# Reworking a minibinder for a cyanobacterial calcium-binding protein

The target was a calcium-binding protein from Aphanizomenonaceae, or possibly one domain of it: MADSQGLGTITNDDTTTNAPLTLTGDANNNILVGGSANDTLIGLGGKDTLTGGLGADKFRFNSSFDGMDTITDFSRTQGDKIELFGTGFNSLVWTDGVSNTLASTVFSMGASANSWTNSIIYNNSSGIVYFDPDALGSGSQIALAQLSPGLNLTNQDFIVSW

The starting design was a 90-residue minibinder: DKKFAAFLDEMIDIFDEIEEKYGVGDKKLIKYMRKSMNFLYVARAFRNNLEIQKEKLKELKELYESVKGYPDAKEAIKYAIEFLEEEISQ

Predicted structure:
């Protein structure tokens, strides 16, 4: 019988192809492992472990309730992106209006928001990405993803979809 | 498109000034300002899609009617409505 509360593992195990795949979890804690292609990993609910592998991967969060996930190998140099589905964040995230890149005003690196526009926070010391629905310090922040500390993320590491 | 980008920059400046007047951390004011900017940036991103433009205009108008206790923010949203109405009519 399937373990309804167990850990689901979904792997792109074809290391010899460049075919991009979309790996989609469920509400349980999932382990998603990409390969060498440009994969999209969608943990959905639960506390997921997401490994993109090689390639420019997308780690998609459909709502602020999809975390906290662990992204084990986020790589800026490989072009990895955190993708935010805007309606799942109360329409409090936006792009620069010409591309899908998160607007620089929406992003802040630090422990908490520095401005009313900062809805997405990366704490470089802890490696945690937060969604802040009200810009009222760290108390209202929702932990979305655990990454490596010290990645020095910017708004350019995030994309918004609708 | 440069006109729209300049308008968005102007709106950020207007809202910064309003936040300074009401004090940093006003939870309800911040939500009004963030929603306004989201609708405007989406409208810019989809400037070639009349259906989305009209949808965002409708959402701005609904937001405008819901604002209570922040007359400066309500006026700023009205200014944004007028801008988007003009953009749609062109």
């Amino acid at each position: 019988m399937a373990d309804s509360q167990g850990l689901g593992t979904i792997t792109n195990d074809d290391t010899t192809t460049n075919a991009p795949l979309t790996l989609t979890g469920d509400a349980n804690n999932n382990i998603l492992v990409g390969g060498s292609a440009n994969d999209t990993l969608i943990g959905l609910g639960g506390k997921d472990t997401l490994t993109g592998g090689l390639g420019a991967d997308k780690f998609r969060f459909n709502s602020s309730f999809d975390g906290m996930d662990t992204i084990t190998d986020f790589s800026r140099t490989q072009g990895d992106k955190i993708e935010l589905f805007g309606t799942g964040f109360n329409s409090l995230v936006w792009t620069d209006g010409v591309s899908n890149t998160l607007a620089s005003t929406v992003f802040s690196m630090g422990a908490s928001a520095n401005s009313w526009t900062n809805s997405i926070i990366y704490n470089n010391s802890s490696g945690i990405v937060y969604f802040d629905p009200d810009a009222l310090g760290s108390g209202s922040q929702i932990a979305l993803a655990q990454l490596s500390p010290g990645l020095n993320l910017t708004n350019q590491d995030f994309i918004v979809s609708w | 498109d440069k006109k729209f980008a300049a308008f968005l920059d102007e709106m950020i400046d207007i809202f910064d000034e309003i936040e300074e007047k009401y004090g940093v951390g006003d939870k309800k004011l911040i939500k009004y300002m963030r929603k306004s900017m989201n609708f405007l940036y989406v409208a810019r991103a989809f400037r070639n899609n009349l259906e989305i433009q009209k949808e965002k205009l409708k959402e701005l108008k609904e937001l405008y009617e819901s604002v209570k206790g922040y007359p400066d923010a309500k006026e700023a949203i009205k200014y944004a409505i007028e801008f988007l109405e003009e953009e749609i009519s062109q």

The site consisted mostly of target loops, which presented the tryptophans W94, W116 and W162 alongside exposed backbone. Binder residues I12, F15, D16 and E19 on helix 1 gathered around target W116, as did I30, M33, R34 and M37 on helix 2. Farther along, binder positions 38 to 46 faced target S91 to G97 and W162.

All structures and outcomes here were computed, not measured. Each trial modified the best design so far, called the reference, and was compared with it. Substitutions always refer to the binder.

## Trial 1: I30N and R34Q

The variant with I30N and R34Q behaved as a severely compromised binder in the prediction. Both original helix 2 residues lay against target W116. Binder R34 also hydrogen-bonded to target S119 and the backbone of W116, N118, D132 and P133. With small neutral amides in their place, the binder could not be placed reliably. Losing nonpolar surface, hydrogen bonds or both may have been responsible.

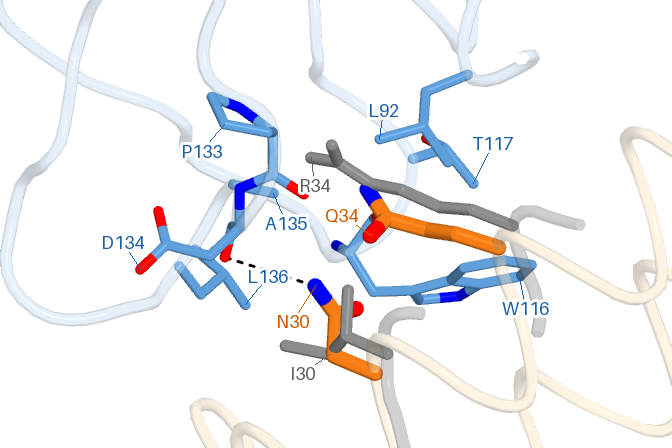
R34Q and I30N near target L92, W116 and P133 to L136, with old side chains gray, new ones orange and target residues blue. The close-ups each come from a single predicted structure, whose polar contacts are dashed; the text counts only contacts that most of the models share.

## Trial 2: N38S and R44Y

Per the model, N38S with R44Y probably enhanced recognition of the target greatly, and this variant became the reference. On helix 2, binder N38 had hydrogen-bonded to the backbone of target S91 and V93. The shorter serine stayed against S91 but bonded to the N90 backbone. At binder position 44, tyrosine kept the contact with target G97 and moved the backbone hydrogen bond from D96 to G97.

Both hydroxyl-bearing side chains may suit this exposed backbone, though neither was tested alone. The gain came despite the loss of a salt bridge between binder K27 and target D134.

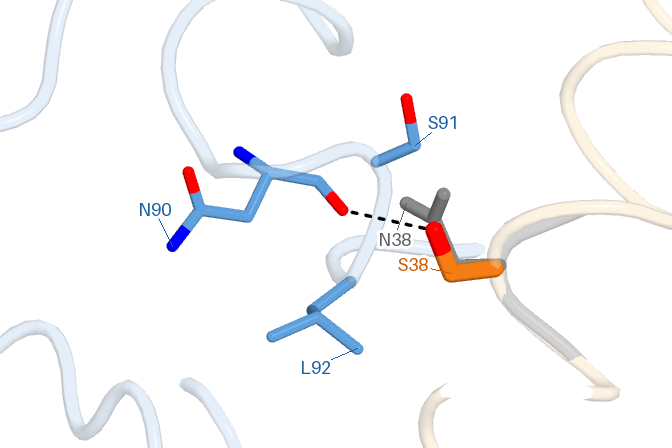
N38S beside target N90, S91 and L92, with the old binder laid onto the new pose.

## Trial 3: D9R and R34I

The predicted effect of D9R and R34I was a large impairment. Binder position 9, on helix 1, made no lasting target contact in either form. Isoleucine at 34 still touched target L92, W116 and D134, but its hydrocarbon side chain could supply none of arginine's hydrogen bonds. That loss seems the likelier cause, although the charge reversal at 9 cannot be excluded.

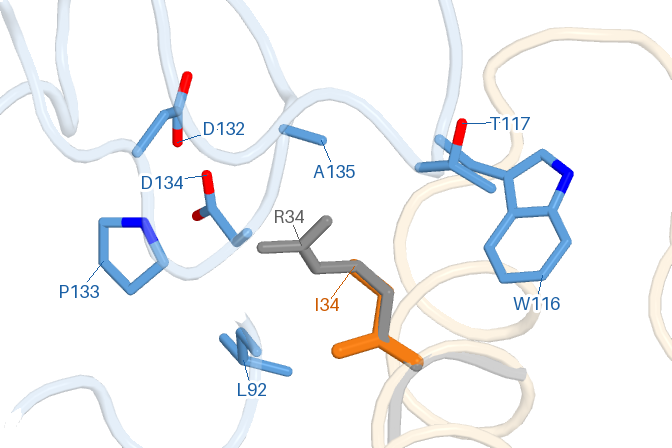
R34I among target L92, W116 and D132 to A135.

## Trial 4: F46Y

F46Y amounted to a neutral change in the calculation and was not kept. Binder F46, in the loop after helix 2, rested on target W162, whereas tyrosine only grazed it. The exact fit of this ring therefore appeared to matter little.

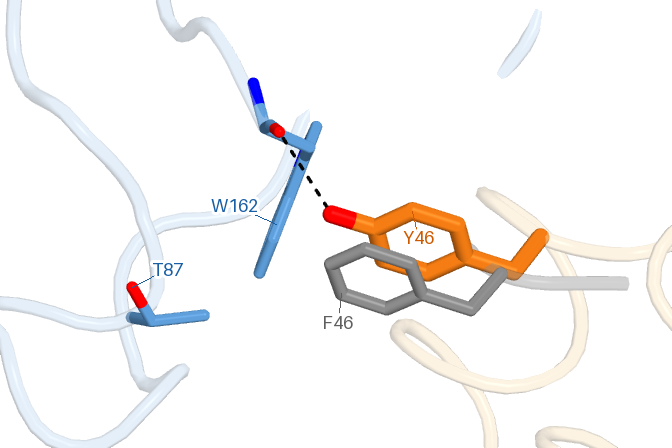
F46Y with target T87 and W162.

## Trial 5: R34Q

Given R34Q alone, the variant was expected to fall short of the reference in binding. Glutamine kept the contact with target L92 and the hydrogen bond to the W116 backbone, but lost the bonds to S119 and the backbone of D132 and P133. Arginine's long chain ends in a broad hydrogen-bond donor, which probably lets it bridge loop segments that glutamine cannot span.

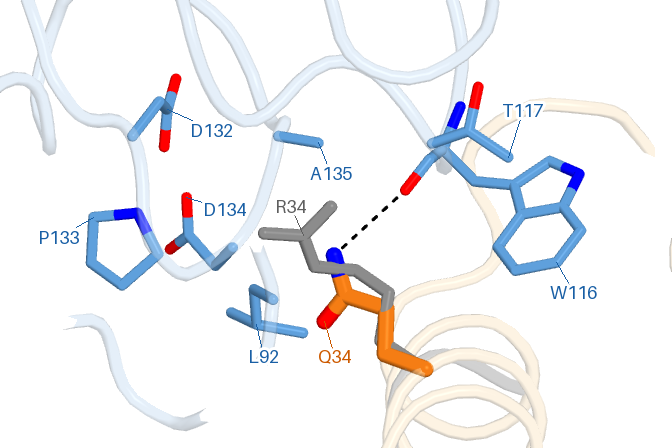
R34Q facing target L92, W116 and D132 to A135.

## Trial 6: E19D and A45K

Following E19D and A45K, predicted affinity decreased. On helix 1, aspartate at 19 sat against target W116, which glutamate had only brushed. On helix 2, lysine at 45 kept alanine's contact with target W162, reached G97, and hydrogen-bonded to N100 and the S99 backbone.

Meanwhile, binder Y44 lost its bond to target G97, and binder R34 lost contact with target D134 and A135. The new interactions may have come at the expense of better ones.

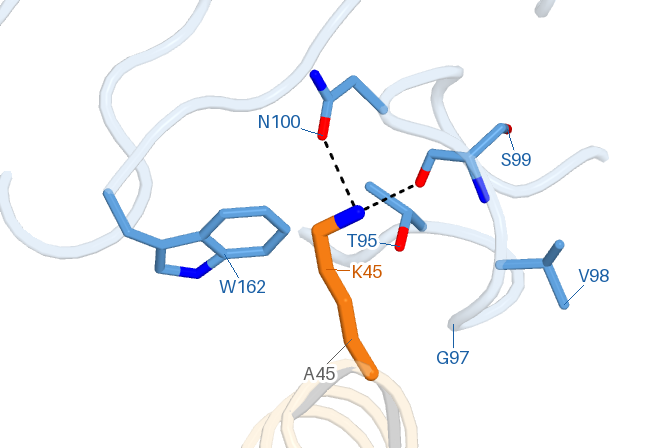
A45K near target G97, S99, N100 and W162, with the old binder laid onto the new pose.

## Trial 7: Y41V

Variant Y41V behaved as a much improved binder in the model and became the reference, carrying N38S and R44Y with it. Tyrosine at this helix 2 position had leaned on target W94, while valine touched both W94 and W162. A compact, branched hydrophobic group probably fits between these tryptophans better than a long aromatic one. With only one substitution made, the credit belongs to this position.

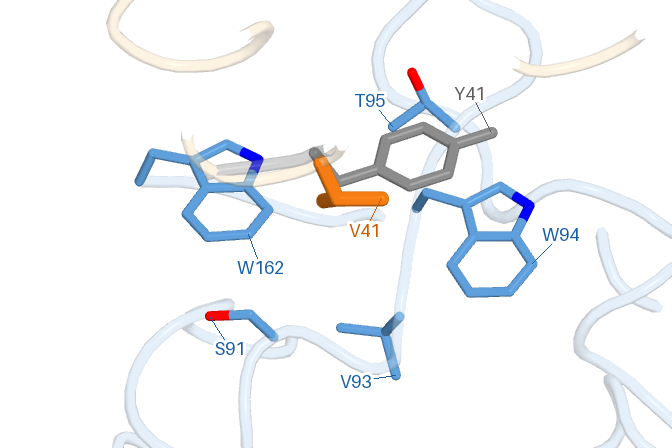
Y41V with target S91, V93, W94, T95 and W162.

## Trial 8: V42F

According to the model, V42F probably impaired recognition. Binder V42, on helix 2, had only skimmed target S91 and W162. Phenylalanine engaged W162 more fully, but the binder shifted, separating its V41 from target W162 and its I12 from target W94. The ring may have displaced a better arrangement, and new contacts near the binder's N-terminus did not compensate.

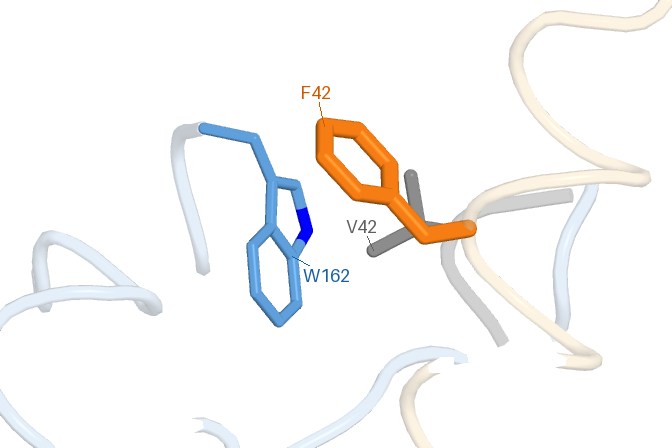
V42F beside target W162, with the old binder laid onto the new pose.

## Trial 9: E19V and A45G

For E19V with A45G, the forecast was a severe impairment. Valine at 19 made closer contact with target W116, but glycine at 45 gave up target W162 and scarcely reached G97. The pose moved, again parting binder V41 from target W162. Glycine also tends to destabilize helices, although the two substitutions cannot be judged separately here.

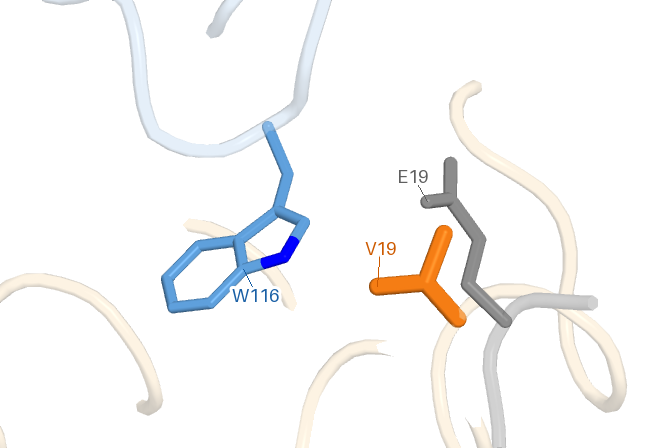
E19V next to target W116.

## Trial 10: E19Q

The computed verdict on E19Q was a major setback. Glutamine, similar in size to glutamate but uncharged, turned a glancing contact with target W116 into a fuller one. The binder shifted, its I12 leaving target W94 and its R34 losing contact with target D134 and A135.

Every replacement of E19 increased contact with W116 and restored the salt bridge from binder K27 to target D134, yet each of those variants fared worse. Direct contacts do not explain the preference for glutamate.

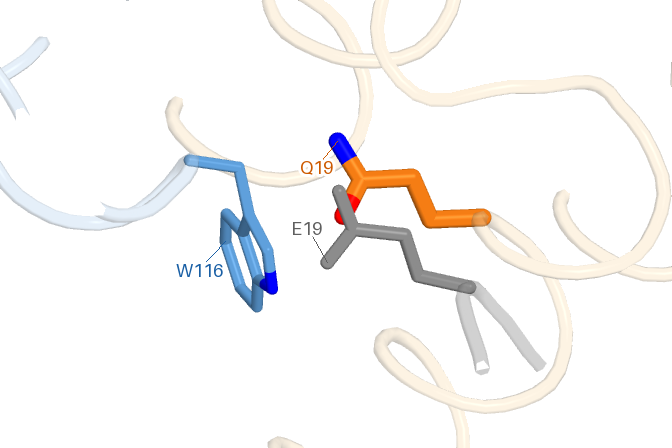
E19Q next to target W116.

## Trial 11: D16Y and M33W

With D16Y and M33W, the variant was expected to bind far less well than the reference. Binder D16 on helix 1 had hydrogen-bonded to target W116, and binder M33 on helix 2 had nestled against it. No dependable complex emerged afterward. The bulky aromatics may have crowded the space that W116 occupied.

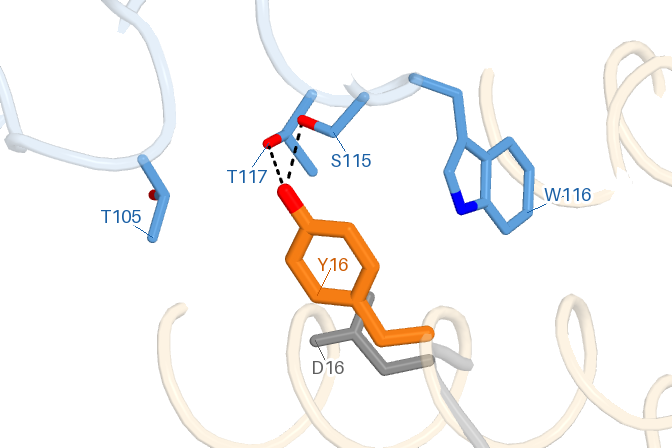
D16Y near target T105, S115, W116 and T117.

## Trial 12: V41K

Modelled affinity fell sharply after V41K. Valine had touched target W94 and W162, whereas the lysine variant found no convincing binding position. A long, charged side chain is probably costly to bury there. Together with the tyrosine comparison, this suggests that position 41 favors something both small and nonpolar.

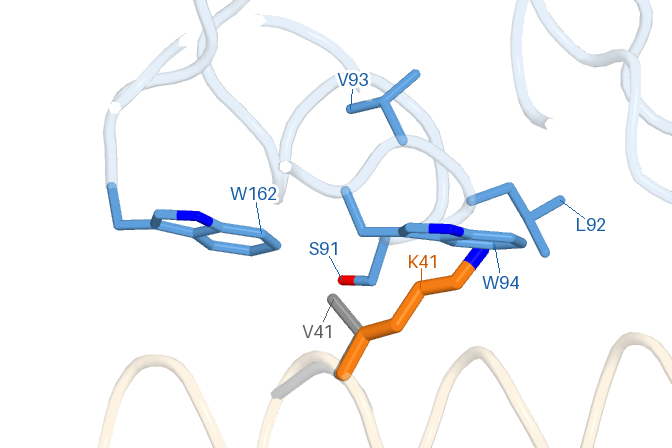
V41K near target S91 to W94 and W162, with the variant laid onto the earlier design's pose.

## Trial 13: R34Q and S38E

The variant carrying R34Q and S38E was modelled as a badly compromised binder. Of arginine's hydrogen bonds, glutamine again kept only the one to the target W116 backbone. Serine at 38 had sat against target S91, while glutamate made only marginal contact with N90 and S91. A carboxylate cannot donate hydrogen bonds to backbone carbonyls, which may have compounded the loss of arginine.

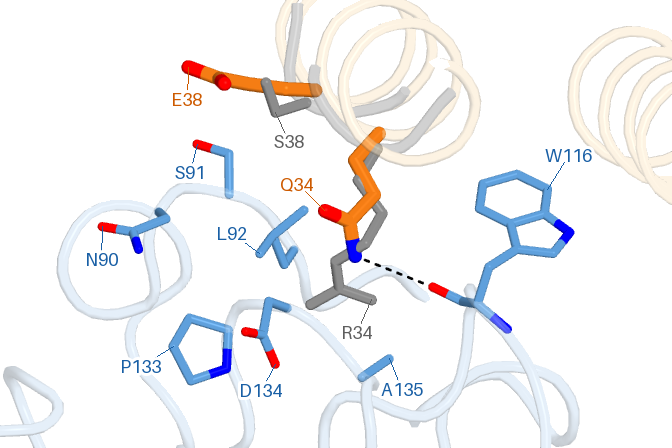
R34Q and S38E with target N90 to L92, W116 and P133 to A135.

## Trial 14: M37I and F46V

Per the model, M37I with F46V probably weakened recognition. Isoleucine at 37, on helix 2, preserved methionine's contacts with target W94 and W116, while valine at 46 no longer reached target W162. The missing ring could be the cause, but loosening that contact with F46Y was tolerated. Isoleucine's stiffer, branched shape might equally be responsible.

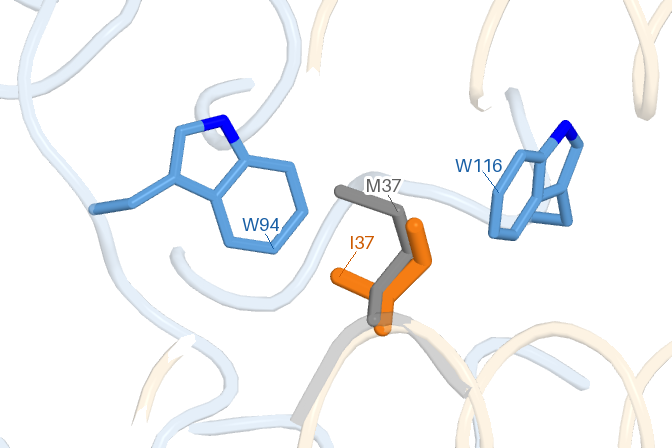
M37I with target W94 and W116.

## Trial 15: G25H and M33G

G25H and M33G pointed to a large impairment in predicted binding. Binder G25, in a loop, had lightly touched target L136, and histidine made no consistent contact. Glycine at 33 removed the side chain that lay against target W116, and binder I30 lost target L136. A gap beside W116 and a more flexible helix are plausible causes, though the loop change may also have mattered.

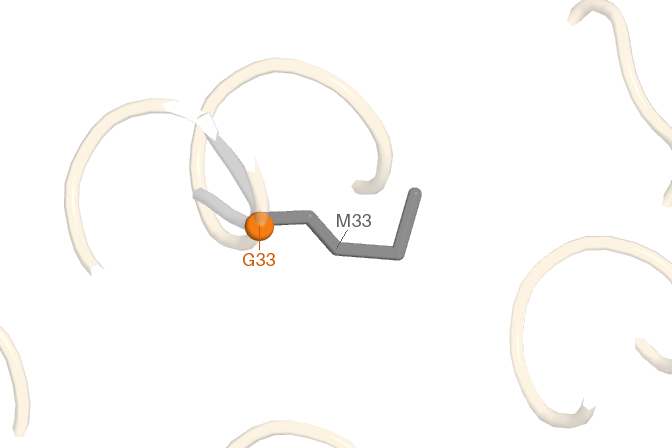
M33G with the old binder laid onto the new pose and no target residue near enough to draw.

## Trial 16: R34H and A45Y

R34H and A45Y added up to a large predicted setback. Histidine retained hydrogen bonds to the backbone of target W116 and P133 but lost those to D132 and S119. Tyrosine at 45 stayed on target W162 and added hydrogen bonds to T95, while binder I12 lost target W116. As with the other replacements of R34, an incomplete hydrogen-bond network probably contributed.

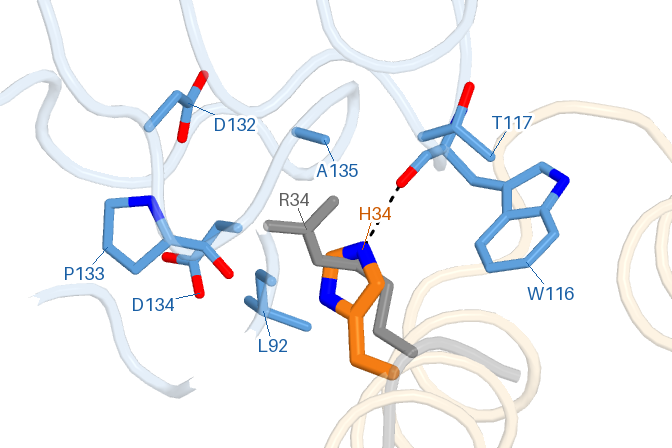
R34H among target L92, W116 and D132 to A135.

## The final design

The best design came from trial 7. It combined N38S, Y41V and R44Y and was predicted to bind far better than the start, with a confidently modelled interface.

Its sequence was: DKKFAAFLDEMIDIFDEIEEKYGVGDKKLIKYMRKSMSFLVVAYAFRNNLEIQKEKLKELKELYESVKGYPDAKEAIKYAIEFLEEEISQ

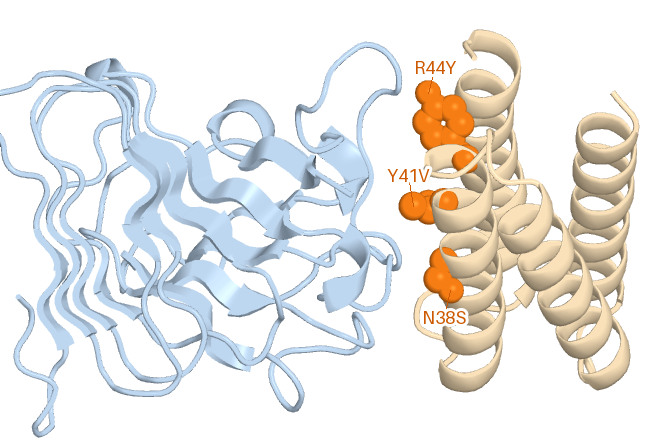
The final complex, with the target pale blue, the binder pale orange and the side chains changed by N38S, Y41V and R44Y as orange spheres.

## What this target wants from a binder

The predictions favor arginine at binder position 34, where it hydrogen-bonds to target S119 and the backbone of W116, D132 and P133. They also favor a nonpolar cradle for target W116, formed by binder I12, F15, I30, M33 and M37, with D16 supplying a hydrogen bond and glutamate retained at 19.

Farther along helix 2, the preference is for a compact hydrophobic residue at 41, touching target W94 and W162. Serine at 38 and tyrosine at 44 are favored as a pair along the target's loop backbone. Small side chains at 42 and 45 and an aromatic at 46 complete the surface near target W162, although the evidence for 45 and 46 rests mainly on paired substitutions.

The predictions argue against replacing R34 or E19, putting lysine at 41 or phenylalanine at 42, and, less certainly, placing glycine or much bulkier residues at 33 or 45. Extra contacts alone were a poor guide, since several variants gained them while losing established ones and fared worse.